# Designing a minibinder against a bacterial thioredoxin family protein

The target was a bacterial thioredoxin family protein: MKITILGPGCARCHETHDLVLEVLAENAIEADVEFVTDRGEIDRAGITATPAVIVDERLMVLGRVPRRGEVEGWLVPGKEIDRWWTRKR

The starting binder had this sequence: PSEVKEFVRIMKGFKEEDRRRIYKEIFRILKEKIKEHPPELQELYSRFLRKLERKVEEGELGPGYVGVLARQVLGKEEFRRVLEEVRRLQ

Co-folded model of the target and the binder:
């Protein structure tokens, strides 16, 4: 599994990176995590707002910090449905 | 075969005192390796590592956190060498 986090190193980008690592750690998931901060590389990837997260070449979030439940749904097998349907307001 | 999961399995087999000693040695290695990363990553990894150091002192650190951070900071090849070293300590 390859995870690419794109952003110029702002607080939201750091928060996103930390959240991804926390989810990986809690579930002992091995992944190749890349943090792309170069604006040229971000632009060439077609990323128009940051932070952005790409998992195995699929764009998962753009221009905001993802929720923990979203990240768990992306990275932890079998979690994406249970979290969506059981969320409280 | 996930090498992070293997690391977790081995670390759970140690007594708490030995596990803490191994964590502190790994943290020393990570602090040195972090210096070789770009400045943005140095700040991110250092902040995460300080969080883990607090958790060790509180007795609350699971080996998954150490394994994942070490895999990120060291990369695959150097993490494998750490894994081999902890296997020898079993």
């Amino acid at each position: 599994m390859k995870i690419t986090i794109l952003g110029p190193g702002c607080a939201r980008c750091h928060e996103t990176h930390d959240l991804v690592l926390e989810v990986l750690a809690e579930n002992a998931i091995e992944a190749d995590v890349e943090f792309v901060t170069d604006r040229g590389e971000i632009d060439r990837a077609g990323i128009t707002a940051t932070p952005a997260v790409i998992v195995d070449e699929r764009l998962m979030v753009l221009g905001r910090v993802p929720r923990r439940g979203e990240v768990e749904g992306w990275l932890v097998p079998g979690k994406e449905i249970d979290r969506w349907w059981t969320r409280k307001r | 075969p996930s090498e992070v999961k293997e690391f977790v399995r081995i670390m759970k087999g140690f007594k708490e005192e030995d596990r803490r000693r191994i964590y502190k040695e790994i943290f020393r290695i990570l602090k040195e390796k972090i210096k070789e990363h770009p400045p943005e990553l140095q700040e991110l990894y250092s902040r995460f590592l300080r969080k883990l150091e607090r958790k060790v002192e509180e007795g609350e650190l699971g080996p998954g956190y150490v394994g994942v951070l070490a895999r990120q900071v060291l990369g695959k090849e150097e993490f494998r060498r750490v894994l081999e070293e902890v296997r020898r300590l079993q």

All the structures and outcomes described here were predicted by computer, and none was measured in an experiment.

## Along the target's helix and its neighbouring loops

The first step was Y65F, on the binder's fourth helix, where the tyrosine rested against target A25 and E26 and made a hydrogen bond to E26. The variant scored level with the starting design, which remained the baseline. Phenylalanine lay against target E22, A25 and E26, suggesting that the ring could do the job without its hydroxyl.

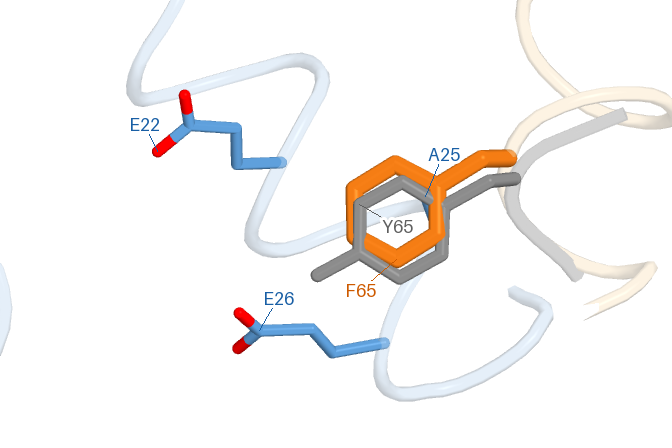
Y65F is shown with the old side chain in gray, the new one in orange, and target E22, A25 and E26 in blue. The close-ups each come from a single predicted structure, whose polar contacts are dashed; the discussion ignores those that don't recur across predictions.

Next came F48R+G64W. On the binder's third helix, F48 covered target L21 and E22, while G64 on the fourth grazed target A25. The pair was predicted to bind far worse. No reliable bound arrangement emerged, so either a charge beside the target's leucine or the bulk of tryptophan could have been responsible.

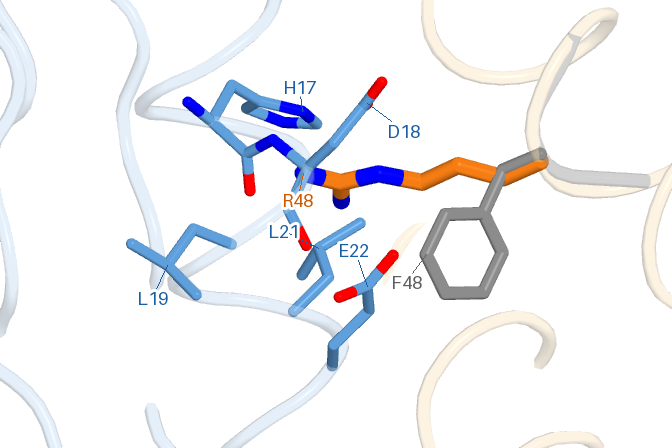
F48R is overlaid on the earlier design's pose, with target H17, D18, L19, L21 and E22.

S2R+R71Y changed a loop serine that skimmed target A28 and E30, and a fourth-helix arginine that formed salt bridges with target E30 and D32. It scored far below the baseline, and the binder could not be placed with confidence. Tyrosine cannot replace those charge pairs, a plausible cause, although S2R may have contributed.

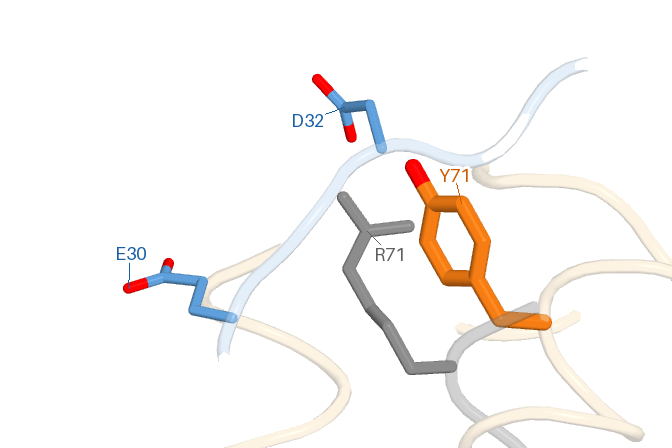
R71Y appears beside target E30 and D32.

In E40D+K51L, both substitutions fell on the third helix, where E40 leaned on target T37 and K51 formed a salt bridge with target E22. Together they were expected to hurt greatly. The bound position became uncertain, leaving the shorter acid and the lost positive charge as possible explanations.

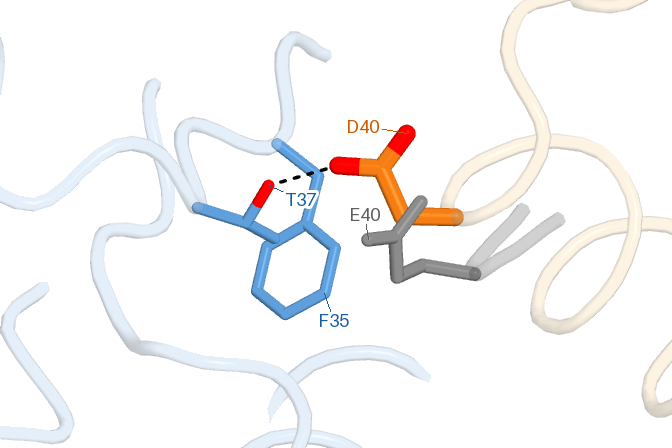
E40D is drawn with target F35 and T37.

L41I altered a third-helix leucine that sat against target F35. This design was predicted to bind better and became the baseline. Isoleucine touched the same ring, so the contacts did not explain the gain, though branching closer to the backbone may have improved the fit.

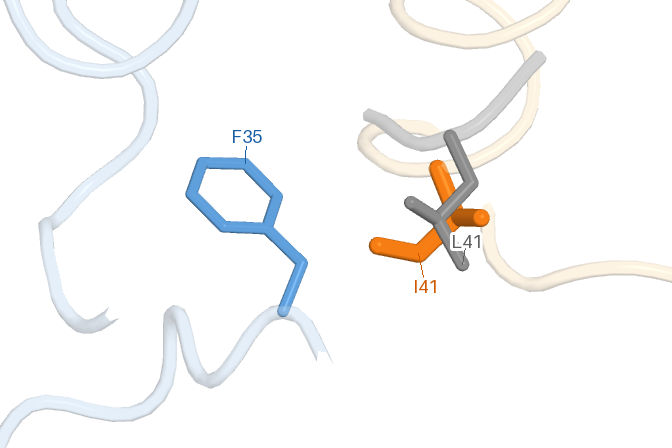
L41I is shown next to target F35.

The following step was V8Q+F48H. V8, on the first helix, brushed target A28, and F48 now lay across target D18, L21 and E22. The result scored far below the baseline. Q8 stayed marginal, while H48 touched target D18 and L21 and hydrogen-bonded to D18. Elsewhere, binder Q72 gained a hydrogen bond to the backbone of target A31, but binder Y65 lost hold of target E22 and E26. A smaller, more polar ring may have unsettled the packing, though neither substitution was tested alone.

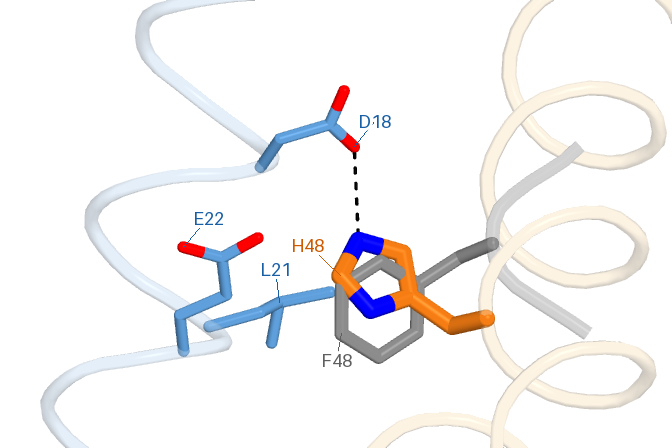
F48H appears with target D18, L21 and E22.

## The target loop around E30 and the adjoining helix

K5R replaced a first-helix lysine that rested on target A28. Predicted binding hardly changed, and the lysine stayed. Arginine only skimmed target N27 and A28, so its larger charged group apparently found nothing useful to grip.

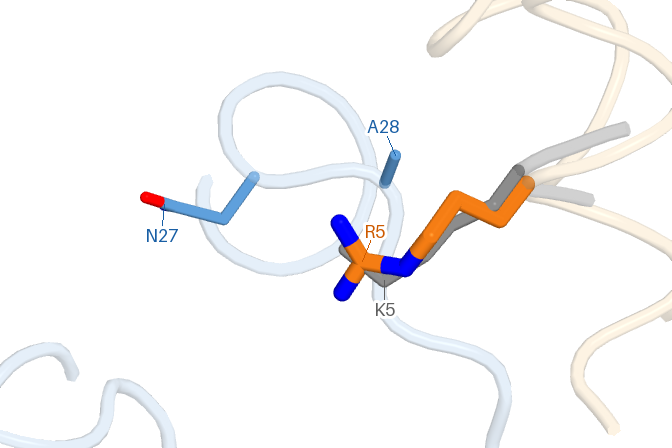
K5R is drawn beside target N27 and A28.

Then came E3A+Y65F. E3, on the first helix, made a backbone hydrogen bond to target E30 but also brought two negative charges close together. Y65 touched target E22, A25 and E26, with a hydrogen bond to the last. The pair scored above the baseline and was carried forward. A3 kept the backbone bond, F65 kept the packing, and binder E40 gained a hydrogen bond to target T37. Since Y65F alone had been neutral in the starting design, relief of charge repulsion by E3A was the likelier source of the gain.

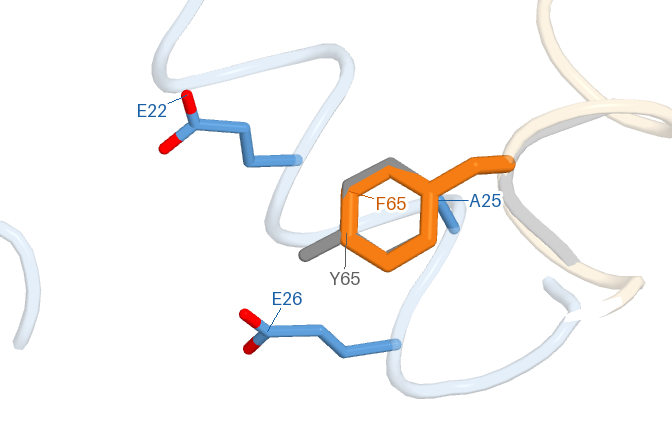
Y65F is shown against target E22, A25 and E26.

V4Y+V68A enlarged one valine and trimmed another. V4, on the first helix, touched target A28 and E30 and made a backbone hydrogen bond to E30, while V68, on the fourth, met target L24 and A25. The combination was expected to hurt badly. Y4 spread over target A28, I29 and E30 without the backbone bond, and A68 met target L21 instead of its former partners. Binder Q72 reached target H17, while binder R71 stopped packing against target E30. The binder seemed to have shifted, and either substitution could have caused that.

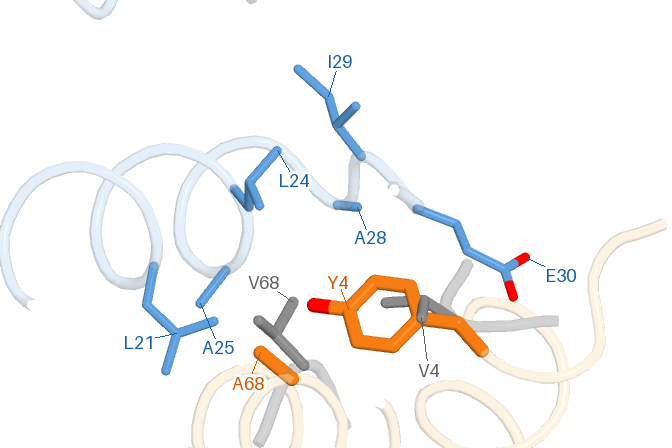
V4Y+V68A is drawn with target L21, L24, A25, A28, I29 and E30.

## The target's helical face from H14 to E26

R47Y replaced a third-helix arginine that lay against target H14 and formed a salt bridge with target D18. It was predicted to bind much worse. Tyrosine made only glancing contact with D18, suggesting that this polar patch suited a flexible, positively charged side chain better than a stiff ring.

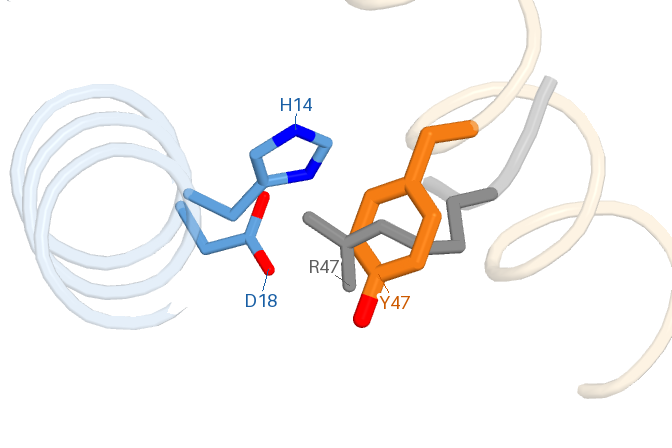
R47Y appears beside target H14 and D18.

V68M revisited the valine that sat on target L24 and A25. This step scored far below the baseline. Methionine kept both contacts and added target L21, so touching more residues was no guarantee of improvement. The longer chain may have been hard to accommodate between the helices.

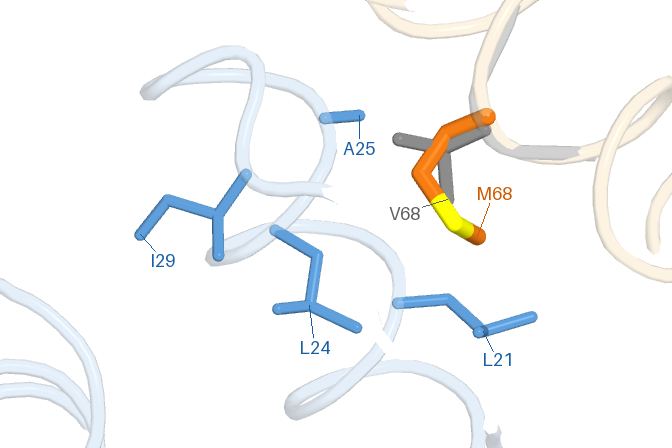
V68M is shown among target L21, L24, A25 and I29.

L44N+L69D made two leucines polar. L44, on the third helix, nestled among target H14, H17 and F35, whereas L69, on the fourth, scarcely reached target L21. Predicted binding was far worse, and no dependable complex emerged. Losing the hydrophobic contact at binder position 44 could have explained this, as could an aspartate disturbing the binder's own helix.

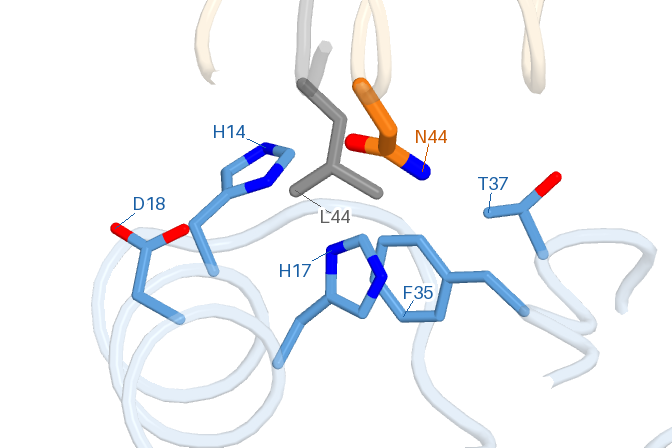
L44N is drawn with target H14, H17, D18, F35 and T37.

With F65R, a positive charge replaced the ring lying over target E22, A25 and E26. The substitution was expected to hurt severely. Arginine formed a salt bridge with E22 and still touched A25, but lost E26. Because tyrosine and phenylalanine had both served here, a broad ring probably mattered more than pairing with the nearby acids.

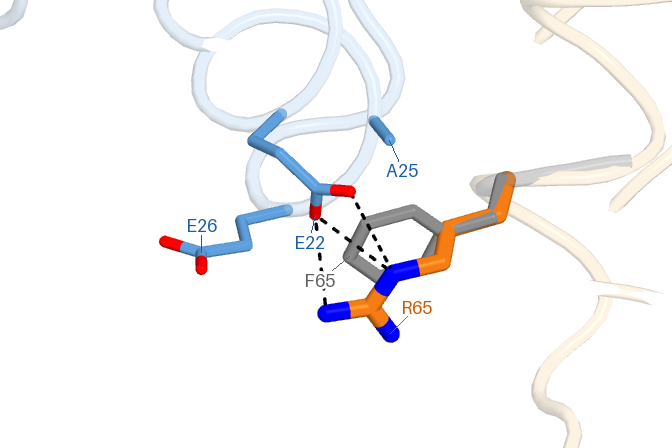
F65R appears with target E22, A25 and E26.

## The target's strand and the helix beside it

Q72I changed a fourth-helix glutamine that, in this baseline, touched target V33. It scored about the same and was not kept. Isoleucine contacted both target L21 and V33, so the position seemed to tolerate a hydrophobic side chain without rewarding it.

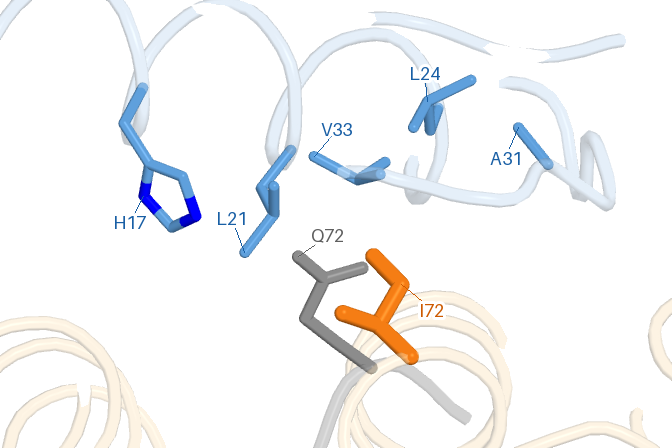
Q72I is shown with target H17, L21, L24, A31 and V33.

F48Y added a hydroxyl to the ring spanning target D18, L21 and E22. The substitution was expected to help, and it joined the baseline. Y48 touched D18 and L21, while binder V68 gained contact with target L21 and binder Q72 with target H17. The hydroxyl showed no hydrogen bond to the target, so the benefit may have come from keeping a large ring while its neighbours settled closer.

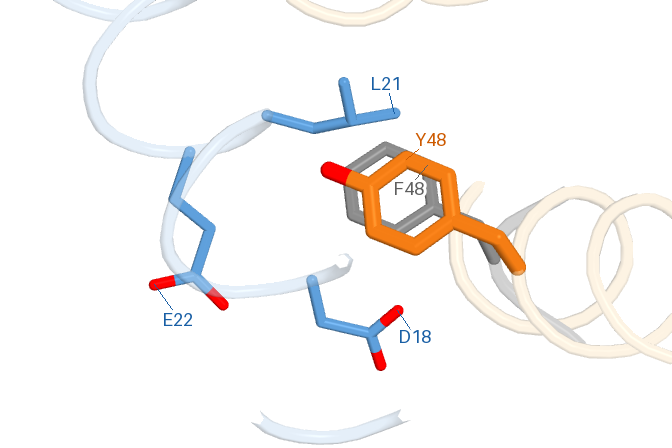
F48Y is drawn against target D18, L21 and E22.

I41N put a polar amide in place of the isoleucine resting on target F35. It was predicted to bind about equally well, and isoleucine stayed. Asparagine hydrogen-bonded to the backbone of F35, perhaps offsetting the lost packing, while binder V4 lost its backbone bond to target E30.

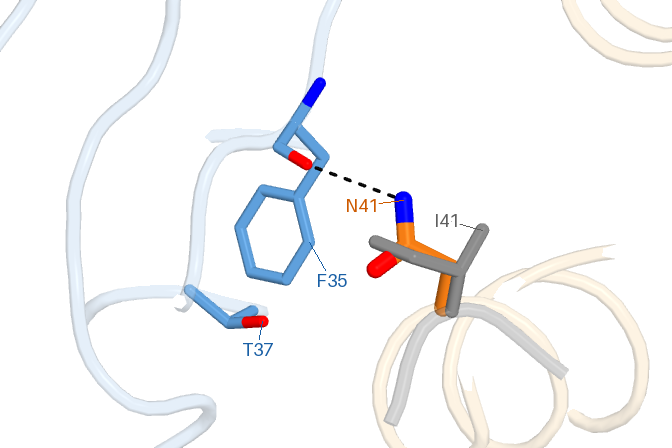
I41N appears beside target F35 and T37.

## The whole interface

The best design carried E3A+L41I+F48Y+Y65F and was predicted to bind far better than the start, with a confidently modelled interface.

Its sequence was: PSAVKEFVRIMKGFKEEDRRRIYKEIFRILKEKIKEHPPEIQELYSRYLRKLERKVEEGELGPGFVGVLARQVLGKEEFRRVLEEVRRLQ

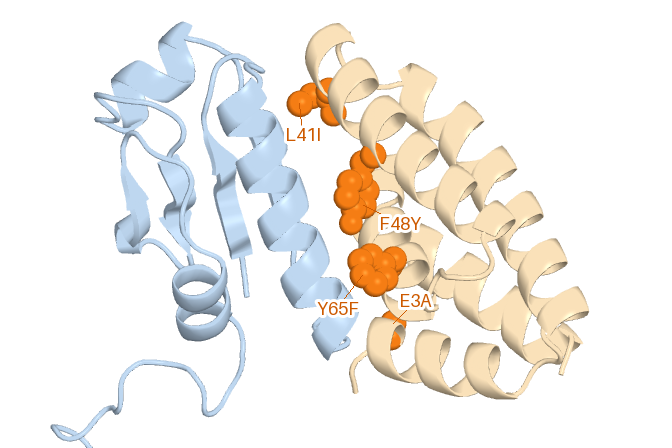
The final complex is shown with the target in pale blue, the binder in pale orange, and the side chains that differ from the start as orange spheres.

Along the target's helix, the predictions favored aromatic rings at two binder positions: tyrosine at 48, over target D18 and L21, and phenylalanine or tyrosine at 65, over target E22, A25 and E26. They preferred a compact valine at binder position 68, against target L21, L24 and A25, and arginine at 47, which ended up hydrogen-bonded to target H14. Beside target F35, isoleucine and asparagine served equally at binder position 41, while positions 5 and 72 each tolerated the one alternative tried.

Near target E30, the predictions favored a small, uncharged residue at binder position 3 with its backbone bond intact. Binder V4, the hydrophobic L44 and the salt-bridging R71 also looked worth keeping, although each was changed only as part of a pair. The things to avoid appeared to be an acid beside target E30 and, on the binder, a long side chain at 68, tyrosine at 47, or trading the ring at 65 for a charge, even one that formed a salt bridge.